# Fitting a nanobody to an AtuA-like ferredoxin-fold protein

The chemical problem at this site is to cover exposed hydrophobic side chains while satisfying the backbone groups and charges around them. The target is an AtuA-like ferredoxin-fold domain-containing protein from Brevibacterium, and the site spans several strands and a short helix. All structures and outcomes here come from computation, not experiment.

Target sequence: MTTKSEQAVTVDDLATVRTGDKGDTLILGVVARDGVDFSGLSRAITEEAVADHFGLPVSRVKRSLLSGLNAMSFELKGMLGSGVTGVSHLDGHGKTLSYHLLTMQVTH

Starting nanobody: EVQLVESGGGLVQPGGSLTLSCAASGFISSIIAMAWYRQAPGKKRELVAGIFAIGSKKYADSVKGRFTISRDNAKNSVYLQMNSLRAEDTAVYYCAAYALDSEGSSDADDYWGQGTLVTVSS

Co-folded model of the target and the binder:
Amino acid sequence: MTTKSEQAVTVDDLATVRTGDKGDTLILGVVARDGVDFSGLSRAITEEAVADHFGLPVSRVKRSLLSGLNAMSFELKGMLGSGVTGVSHLDGHGKTLSYHLLTMQVTH
Amino acid sequence: EVQLVESGGGLVQPGGSLTLSCAASGFISSIIAMAWYRQAPGKKRELVAGIFAIGSKKYADSVKGRFTISRDNAKNSVYLQMNSLRAEDTAVYYCAAYALDSEGSSDADDYWGQGTLVTVSS
């Protein structure tokens, strides 16, 4: 709450996040909001940060930068493995996944 | 490889409308976004609109409310509907596609059309 601030900046404050899938791979599309410094955003949302957030080895996370669109795409291989349907925060609702990504504690 | 073919450019009066089309062919299953950029004489190329395979759309502030990007997956094409055209919209418009390289690159590969000229003049 207090984080003061009005400046409690989360990924949702800086970007929109949508989800998709291909087989057992979760696809995350992260598009910077107007006026956001994409270079800073791309330094914050790294393959390692995303892997840590989702509990995957970094070798299963691949980022592709679309710098001309101020956007990036992540493939999280094996995240949606068959039979893993009880993980509710990994459902197909982009709002839920965006909220989880944005509120993840990234402590140093 | 991805090949892009643009069409629809031309001369139009201020206030008029024009639709640009960009058809993609080749290895299109790897495309994750397509976009329209434009470049007026003496200016840098700038993004006009983008559409992502996952459904998001993005527009430059100068065209919001006047331009609409859309996609026809059956034809592997994207369109830019341009309404309420102004003289400052005069530019060469380029279609771009961004594709995942197959496992080896951290940057998406980009592909570009040759451009189609839009002139807005009375």
């Amino acid at each position: 709450m207090t984080t003061k601030s009005e400046q409690a900046v989360t990924v949702d404050d800086l970007a929109t996040v949508r989800t998709g899938d291909k087989g057992d791979t979760l696809i995350l599309g992260v598009v910077a909001r107007d006026g956001v410094d994409f270079s800073g955003l791309s330094r914050a949302i790294t393959e390692e940060a995303v892997a840590d957030h989702f509990g995957l080895p970094v070798s299963r996370v691949k980022r592709s930068l679309l710098s001309g669109l101020n956007a990036m795409s992540f493939e999280l291989k094996g995240m949606l493995g068959s039979g893993v349907t009880g993980v509710s925060h990994l459902d197909g609702h982009g709002k839920t996944l965006s909220y989880h990504l944005l509120t993840m504690q990234v402590t140093h | 490889e991805v090949q892009l073919v643009e069409s629809g450019g031309g001369l139009v009066q201020p206030g008029g409308s024009l639709t640009l089309s960009c058809a993609a062919s080749g290895f299109i299953s790897s495309i994750i976004a397509m976009a329209w950029y434009r470049q007026a004489p003496g200016k840098k190329r700038e993004l006009v609109a983008g559409i992502f395979a996952i459904g998001s759309k993005k527009y430059a502030d100068s065209v919001k409310g006047r331009f609409t990007i859309s996609r026809d997956n059956a034809k592997n094409s994207v369109y830019l509907q341009m309404n309420s055209l102004r003289a400052e919209d005069t530019a060469v418009y380029y279609c771009a596609a961004y594709a995942l390289d197959s496992e080896g690159s951290s940057d998406a590969d980009d592909y570009w059309g040759q451009g189609t000229l839009v002139t807005v003049s009375s």

Numbering runs sequentially along each chain, not by an antibody scheme, and residues belong to the nanobody unless labelled as the target's.

Initially, I32, L47, F52 and Y98 share a patch formed by target V31, L66, L69 and A71. The backbones of S106 and A108 pair with that of target L65, while Y37 and K58 hydrogen-bond to the backbone of target G68 and L69, respectively. Each trial modifies the best design so far, called the incumbent.

## CDR1, CDR2 and the leucine patch

Trial 1 makes K57→T at a CDR2 position with no stable target contact. The mutation is predicted to be neutral, and K57 stays. Threonine does not engage the target either, which probably explains the indifference.

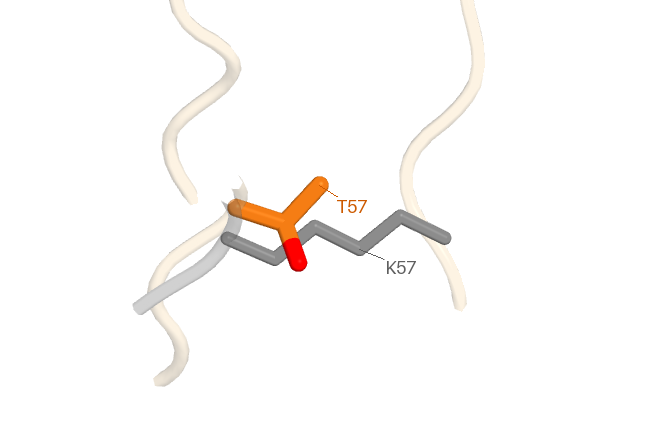
K57→T, with no target residue near enough to draw; close-ups show old side chains in gray, new ones in orange and target residues in blue. Here and below, any dashes link polar atoms that lie close in one sampled model; the text follows the consensus of the predictions, so the two can differ.

Trial 2 tests I32→L in CDR1, where isoleucine rests against target L66. The modelled interaction gets stronger, and L32 is carried forward. Leucine keeps that contact and also reaches target S73. Branching farther from the backbone seems to fit the same hydrophobic volume better against the sheet.

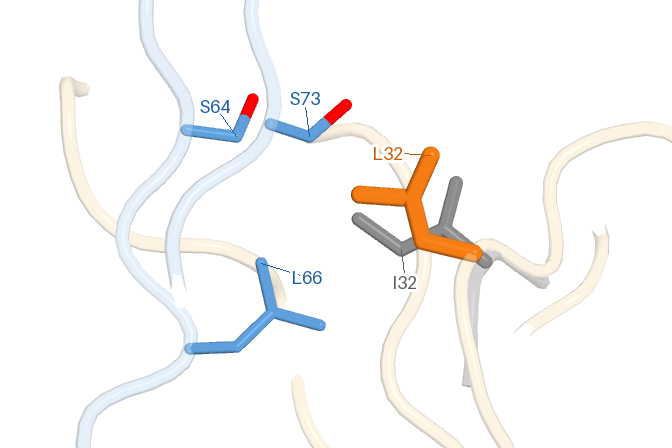
I32→L beside target S64, L66 and S73.

Trial 3 combines A33→Y + F52→V. A33 grazes target L66 and L69, while F52 covers target V31, L69 and A71. Predicted affinity is far lower, and no reliable complex emerges. Crowding at 33 or lost coverage at 52 could be responsible.

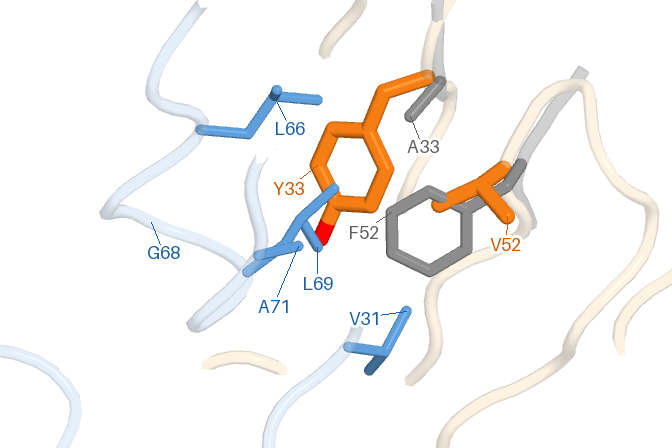
A33→Y + F52→V overlaid on the incumbent's pose, near target V31, L66, L69 and A71.

Trial 4 introduces G50→I + S56→E in CDR2. G50 only brushes target L69, as S56 does target R18 and V31. The pair is predicted to be deleterious. I50 now meets target L69, E56 meets target R18, and F52 and D107 gain contacts, but Y37, L47 and K58 lose their hold on the target helix. The added bulk may displace that helix from its seat.

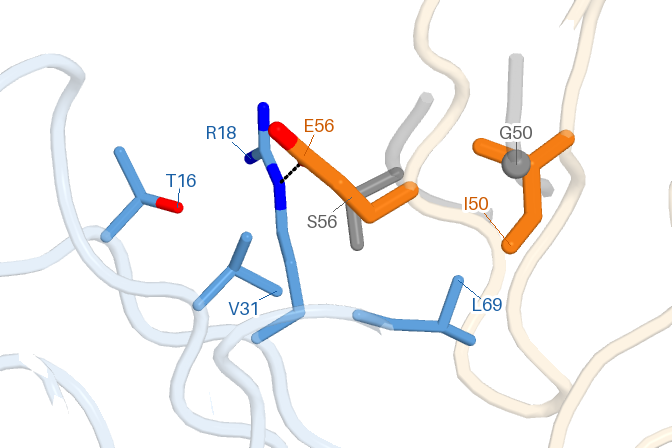
G50→I + S56→E with target T16, R18, V31 and L69.

Trial 5 pairs K58→I + Y98→R. K58 bonds to the backbone of target L69, and Y98 in CDR3 lies against target L66 and L69. The modelled interaction gets much weaker, with no dependable binding mode. A lost hydrogen bond and a charge among leucines are both plausible causes.

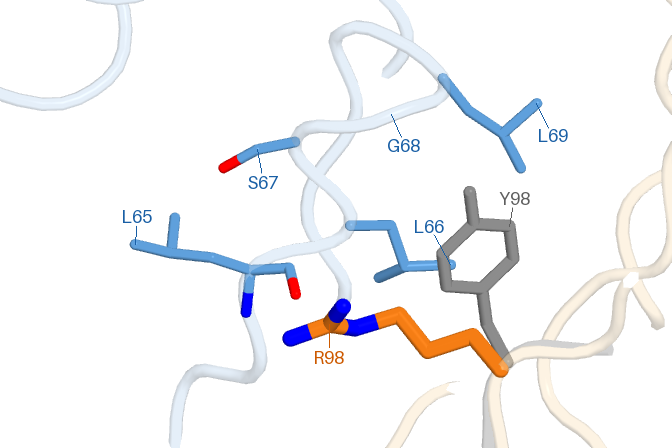
Y98→R overlaid on the incumbent's pose, along target L65 to L69.

Trial 6 makes A33→I alone, enlarging the alanine at the edge of target L66 and L69. Predicted affinity is much lower, and the nanobody cannot be placed with confidence. Isoleucine suits leucines chemically, so the likely problem is space.

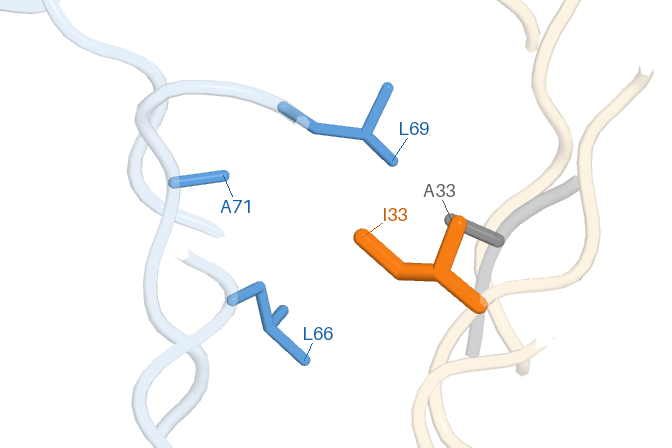
A33→I next to target L66, L69 and A71.

## CDR3 at the strand edge, and CDR1 alongside

Trial 7 changes CDR3 with D107→M + A108→D. D107 scarcely reaches target L65, whereas A108 pairs with its backbone and touches target L66. The combination is predicted to be strongly deleterious and gives no trustworthy pose. Aspartate may be costly to bury beside a leucine, although methionine's share is unknown.

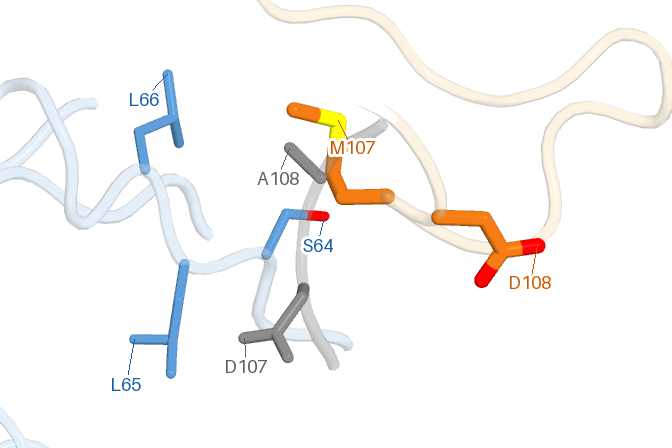
D107→M + A108→D overlaid on the incumbent's pose, beside target S64, L65 and L66.

Trial 8 applies L32→S + A33→V. L32 sits on target L66 and S73, and A33 lightly contacts target L66 and L69. The modelled interaction gets far weaker, leaving the pose uncertain. Serine gives up hydrophobic surface and valine adds bulk where room seems scarce, so either could hurt.

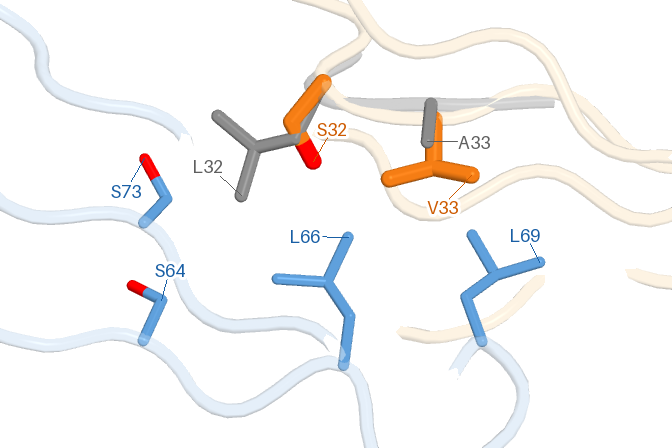
L32→S + A33→V overlaid on the incumbent's pose, with target S64, L66, L69 and S73.

Trial 9 tries A33→M, putting a flexible chain where alanine skims target L66 and L69. Predicted affinity is far lower, with no convincing complex. Unbranched methionine fares like isoleucine, which suggests that size matters more here than branching.

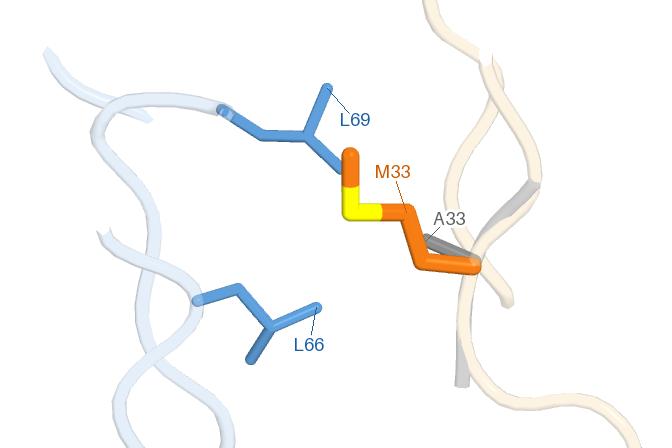
A33→M overlaid on the incumbent's pose, facing target L66 and L69.

Trial 10 makes L32→I + A108→S. Both old residues touch target L66; L32 also meets target S73, and A108 bonds to the backbone of target L65. This is predicted to be highly deleterious, with no settled pose. The starting design docks with I32, so the comparison points to A108→S. A hydroxyl may be unwelcome in this nonpolar spot.

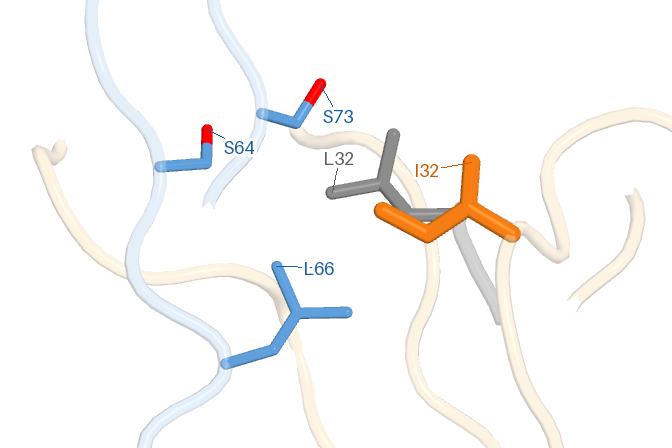
L32→I near target S64, L66 and S73.

## Around the target helix and the CDR2 turn

Trial 11 tests Y98→E, replacing the ring that covers target L66 and L69. The modelled interaction gets much weaker, and no reliable arrangement is found. Glutamate probably both uncovers the leucines and resists being stripped of water.

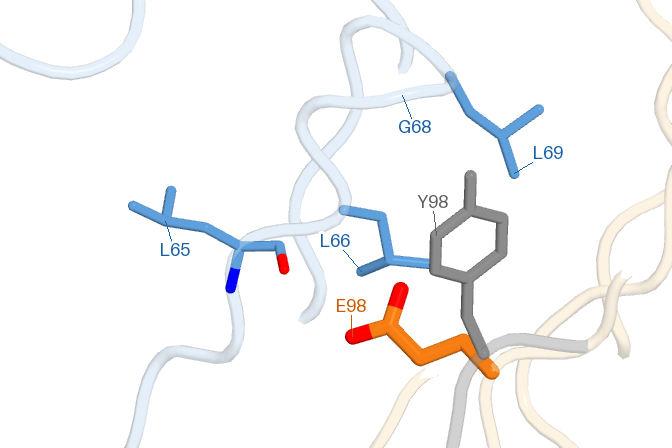
Y98→E overlaid on the incumbent's pose, with target L65, L66, G68 and L69.

Trial 12 makes G55→S, at a CDR2 glycine in marginal contact with target R18. Predicted affinity is lower. Serine makes no persistent contact, and the contacts do little to explain the result. The loop may need a backbone shape that glycine adopts more easily.

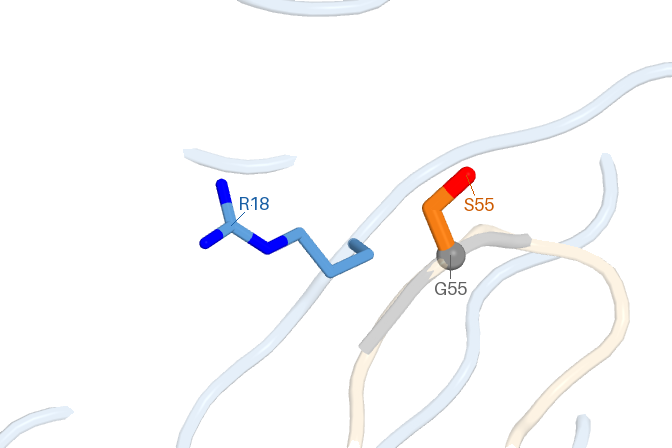
G55→S near target R18.

Trial 13 combines Y98→L + S106→I. Y98 contacts target L66 and L69, and S106 pairs with the backbone of target L65. Predicted affinity is much lower, and the binding mode is unresolved. Leucine may be a poor substitute for a broad ring, or isoleucine may disturb the strand pairing.

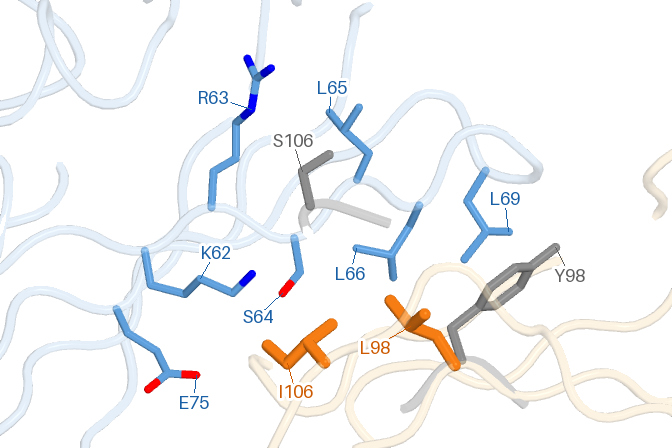
Y98→L + S106→I overlaid on the incumbent's pose, with target K62 to L66, L69 and E75.

Trial 14 places G50→R at the glycine that just reaches target L69. The mutation is predicted to be deleterious. Arginine presses on that leucine and F52 gains target L66, but Y37 and L47 lose the helix and I54 loses target G29. The resemblance to trial 4 suggests that bulk at 50, charged or not, costs the framework its contacts.

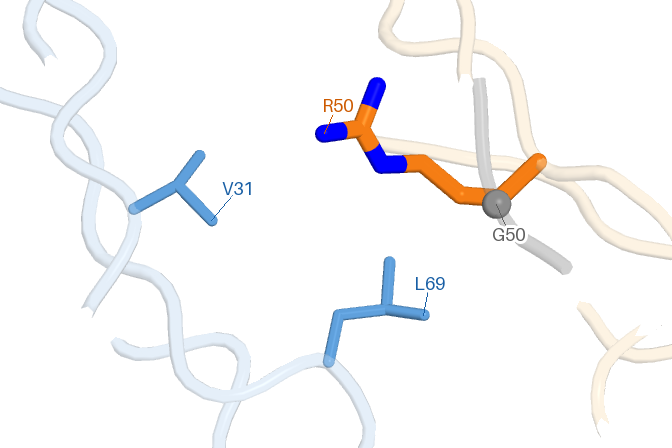
G50→R beside target V31 and L69.

## The sheet face and its charged rim

Trial 15 introduces I54→V + L100→E. I54 in CDR2 rests on target R18 and G29, and L100 in CDR3 on target E75. The modelled interaction gets stronger, and both mutations join L32 in the incumbent.

V54 fits against target R18, T19 and I27, and its backbone recovers a hydrogen bond to target R18 seen in the starting design. F52 gains target L66. E100 forms a salt bridge with target K22, though it also lies near the like charge of target E75. Closer packing, the new ion pair or both may account for the gain.

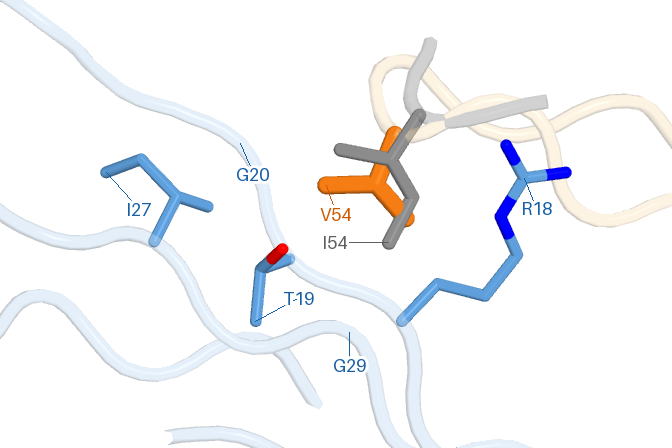
I54→V among target R18, T19, G20, I27 and G29.

Trial 16 tests F52→L + D107→E. F52 now spans target V31, L66, L69 and A71, while D107 hardly meets target L65. Predicted affinity is higher, so this becomes the incumbent.

L52 trades target L69 for target G29. E107 lies along target L65 and hydrogen-bonds to the backbone and side chain of target S67. A33 settles against target L66, and K58 exchanges its hydrogen bond to target L69 for packing. Glutamate's extra methylene plausibly lets it reach the start of the helix, where backbone NH groups welcome a carboxylate, but neither mutation is tested alone.

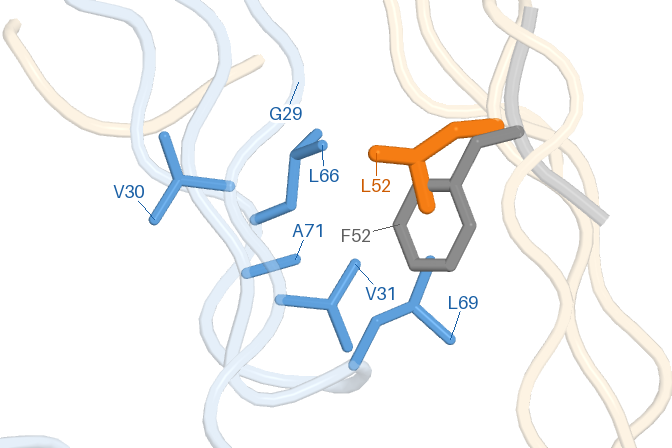
F52→L with target G29, V31, L66, L69 and A71.

Trial 17 makes E100→R + S106→D. E100 bridges to target K22 near target E75, and S106 both touches and pairs with target L65. The pair is predicted to be neutral and is not kept. R100 hydrogen-bonds to target S64 and the backbone of target R63, while D106 keeps the pairing and adds a salt bridge to target R63. These gains may be offset by R100 leaving target K22 for the like charge of target K62, and by L32 losing target S73.

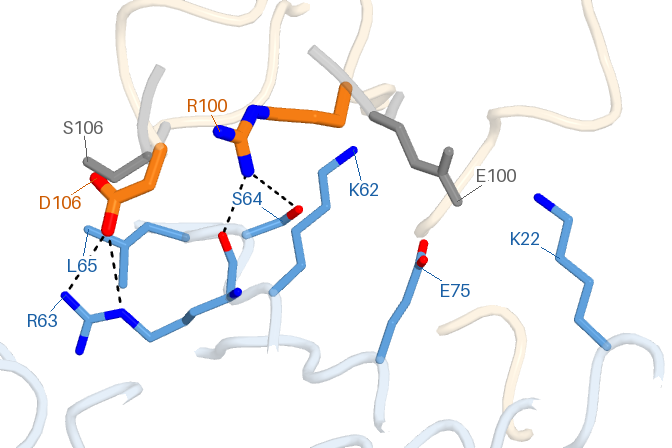
E100→R + S106→D with target K22, K62 to L65 and E75.

Trial 18 pairs S56→R + S106→G. S56 faintly contacts target R18 and V31, and S106 lies bonded against target L65. Predicted affinity is essentially unchanged, so the incumbent stands. R56 bonds to target T16 and leans on target V31, and G106 keeps the backbone bond, which needs no side chain. V54 and K58 gain contacts while L32 loses target L66 and L52 loses target A71, apparently an even exchange.

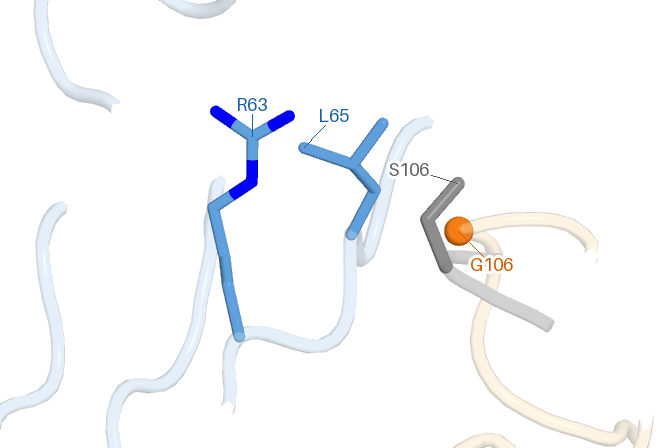
S106→G beside target R63 and L65.

Trial 19 tries L52→V, shortening the side chain that covers target G29, V31, L66 and A71. The modelled interaction gets weaker, and L52 stays. Valine only grazes target V31, L66 and A71, so it seems too short for a space that leucine or phenylalanine can fill.

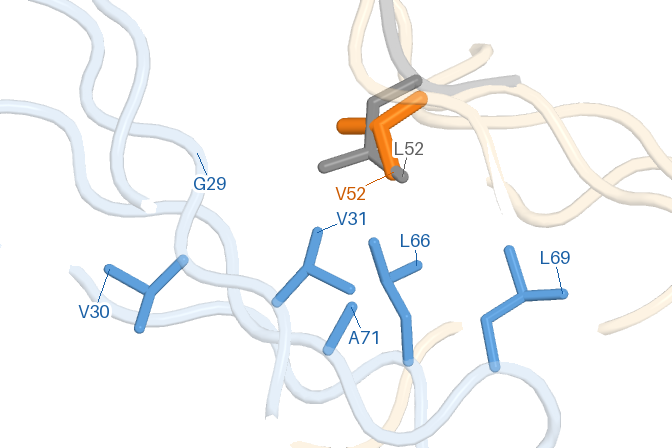
L52→V facing target G29, V31, L66, L69 and A71.

## The interface as a whole

The best design comes from trial 16 and carries I32→L + F52→L + I54→V + L100→E + D107→E. Its predicted affinity is far higher than that of the starting nanobody, and its interface is modelled with confidence.

Final nanobody: EVQLVESGGGLVQPGGSLTLSCAASGFISSILAMAWYRQAPGKKRELVAGILAVGSKKYADSVKGRFTISRDNAKNSVYLQMNSLRAEDTAVYYCAAYAEDSEGSSEADDYWGQGTLVTVSS

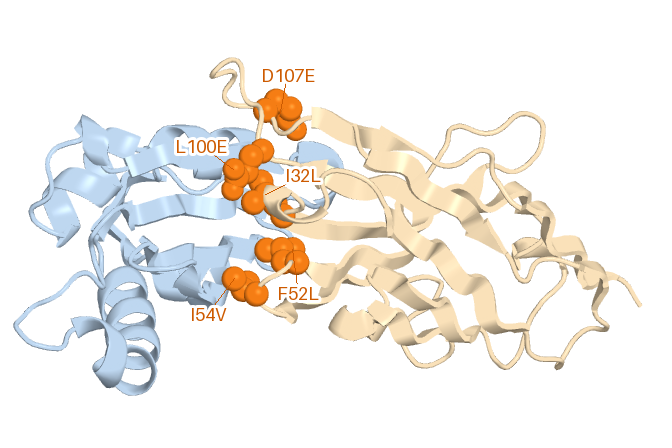
The final complex, with the target in pale blue, the nanobody in pale orange and side chains that differ from the start as orange spheres.

The predictions favor a closely fitted hydrophobic cover over target V31, L66, L69 and A71, with leucine at 32 and 52 and tyrosine at 98. Y37 and L47 hold the target helix, and the backbone at 106 and 108 pairs with target L65. Position 106 accepts serine, aspartate or glycine in the combinations tried, whereas 108 appears to need alanine.

At the rim, the models favor valine at 54, glutamate at 100 facing target K22 and glutamate at 107 reaching target S67, although each arrives with a partner mutation, as does L52. They disfavor enlarging A33, G50 or G55, shortening 52 to valine, and putting a charge at 98 or a polar group at 108.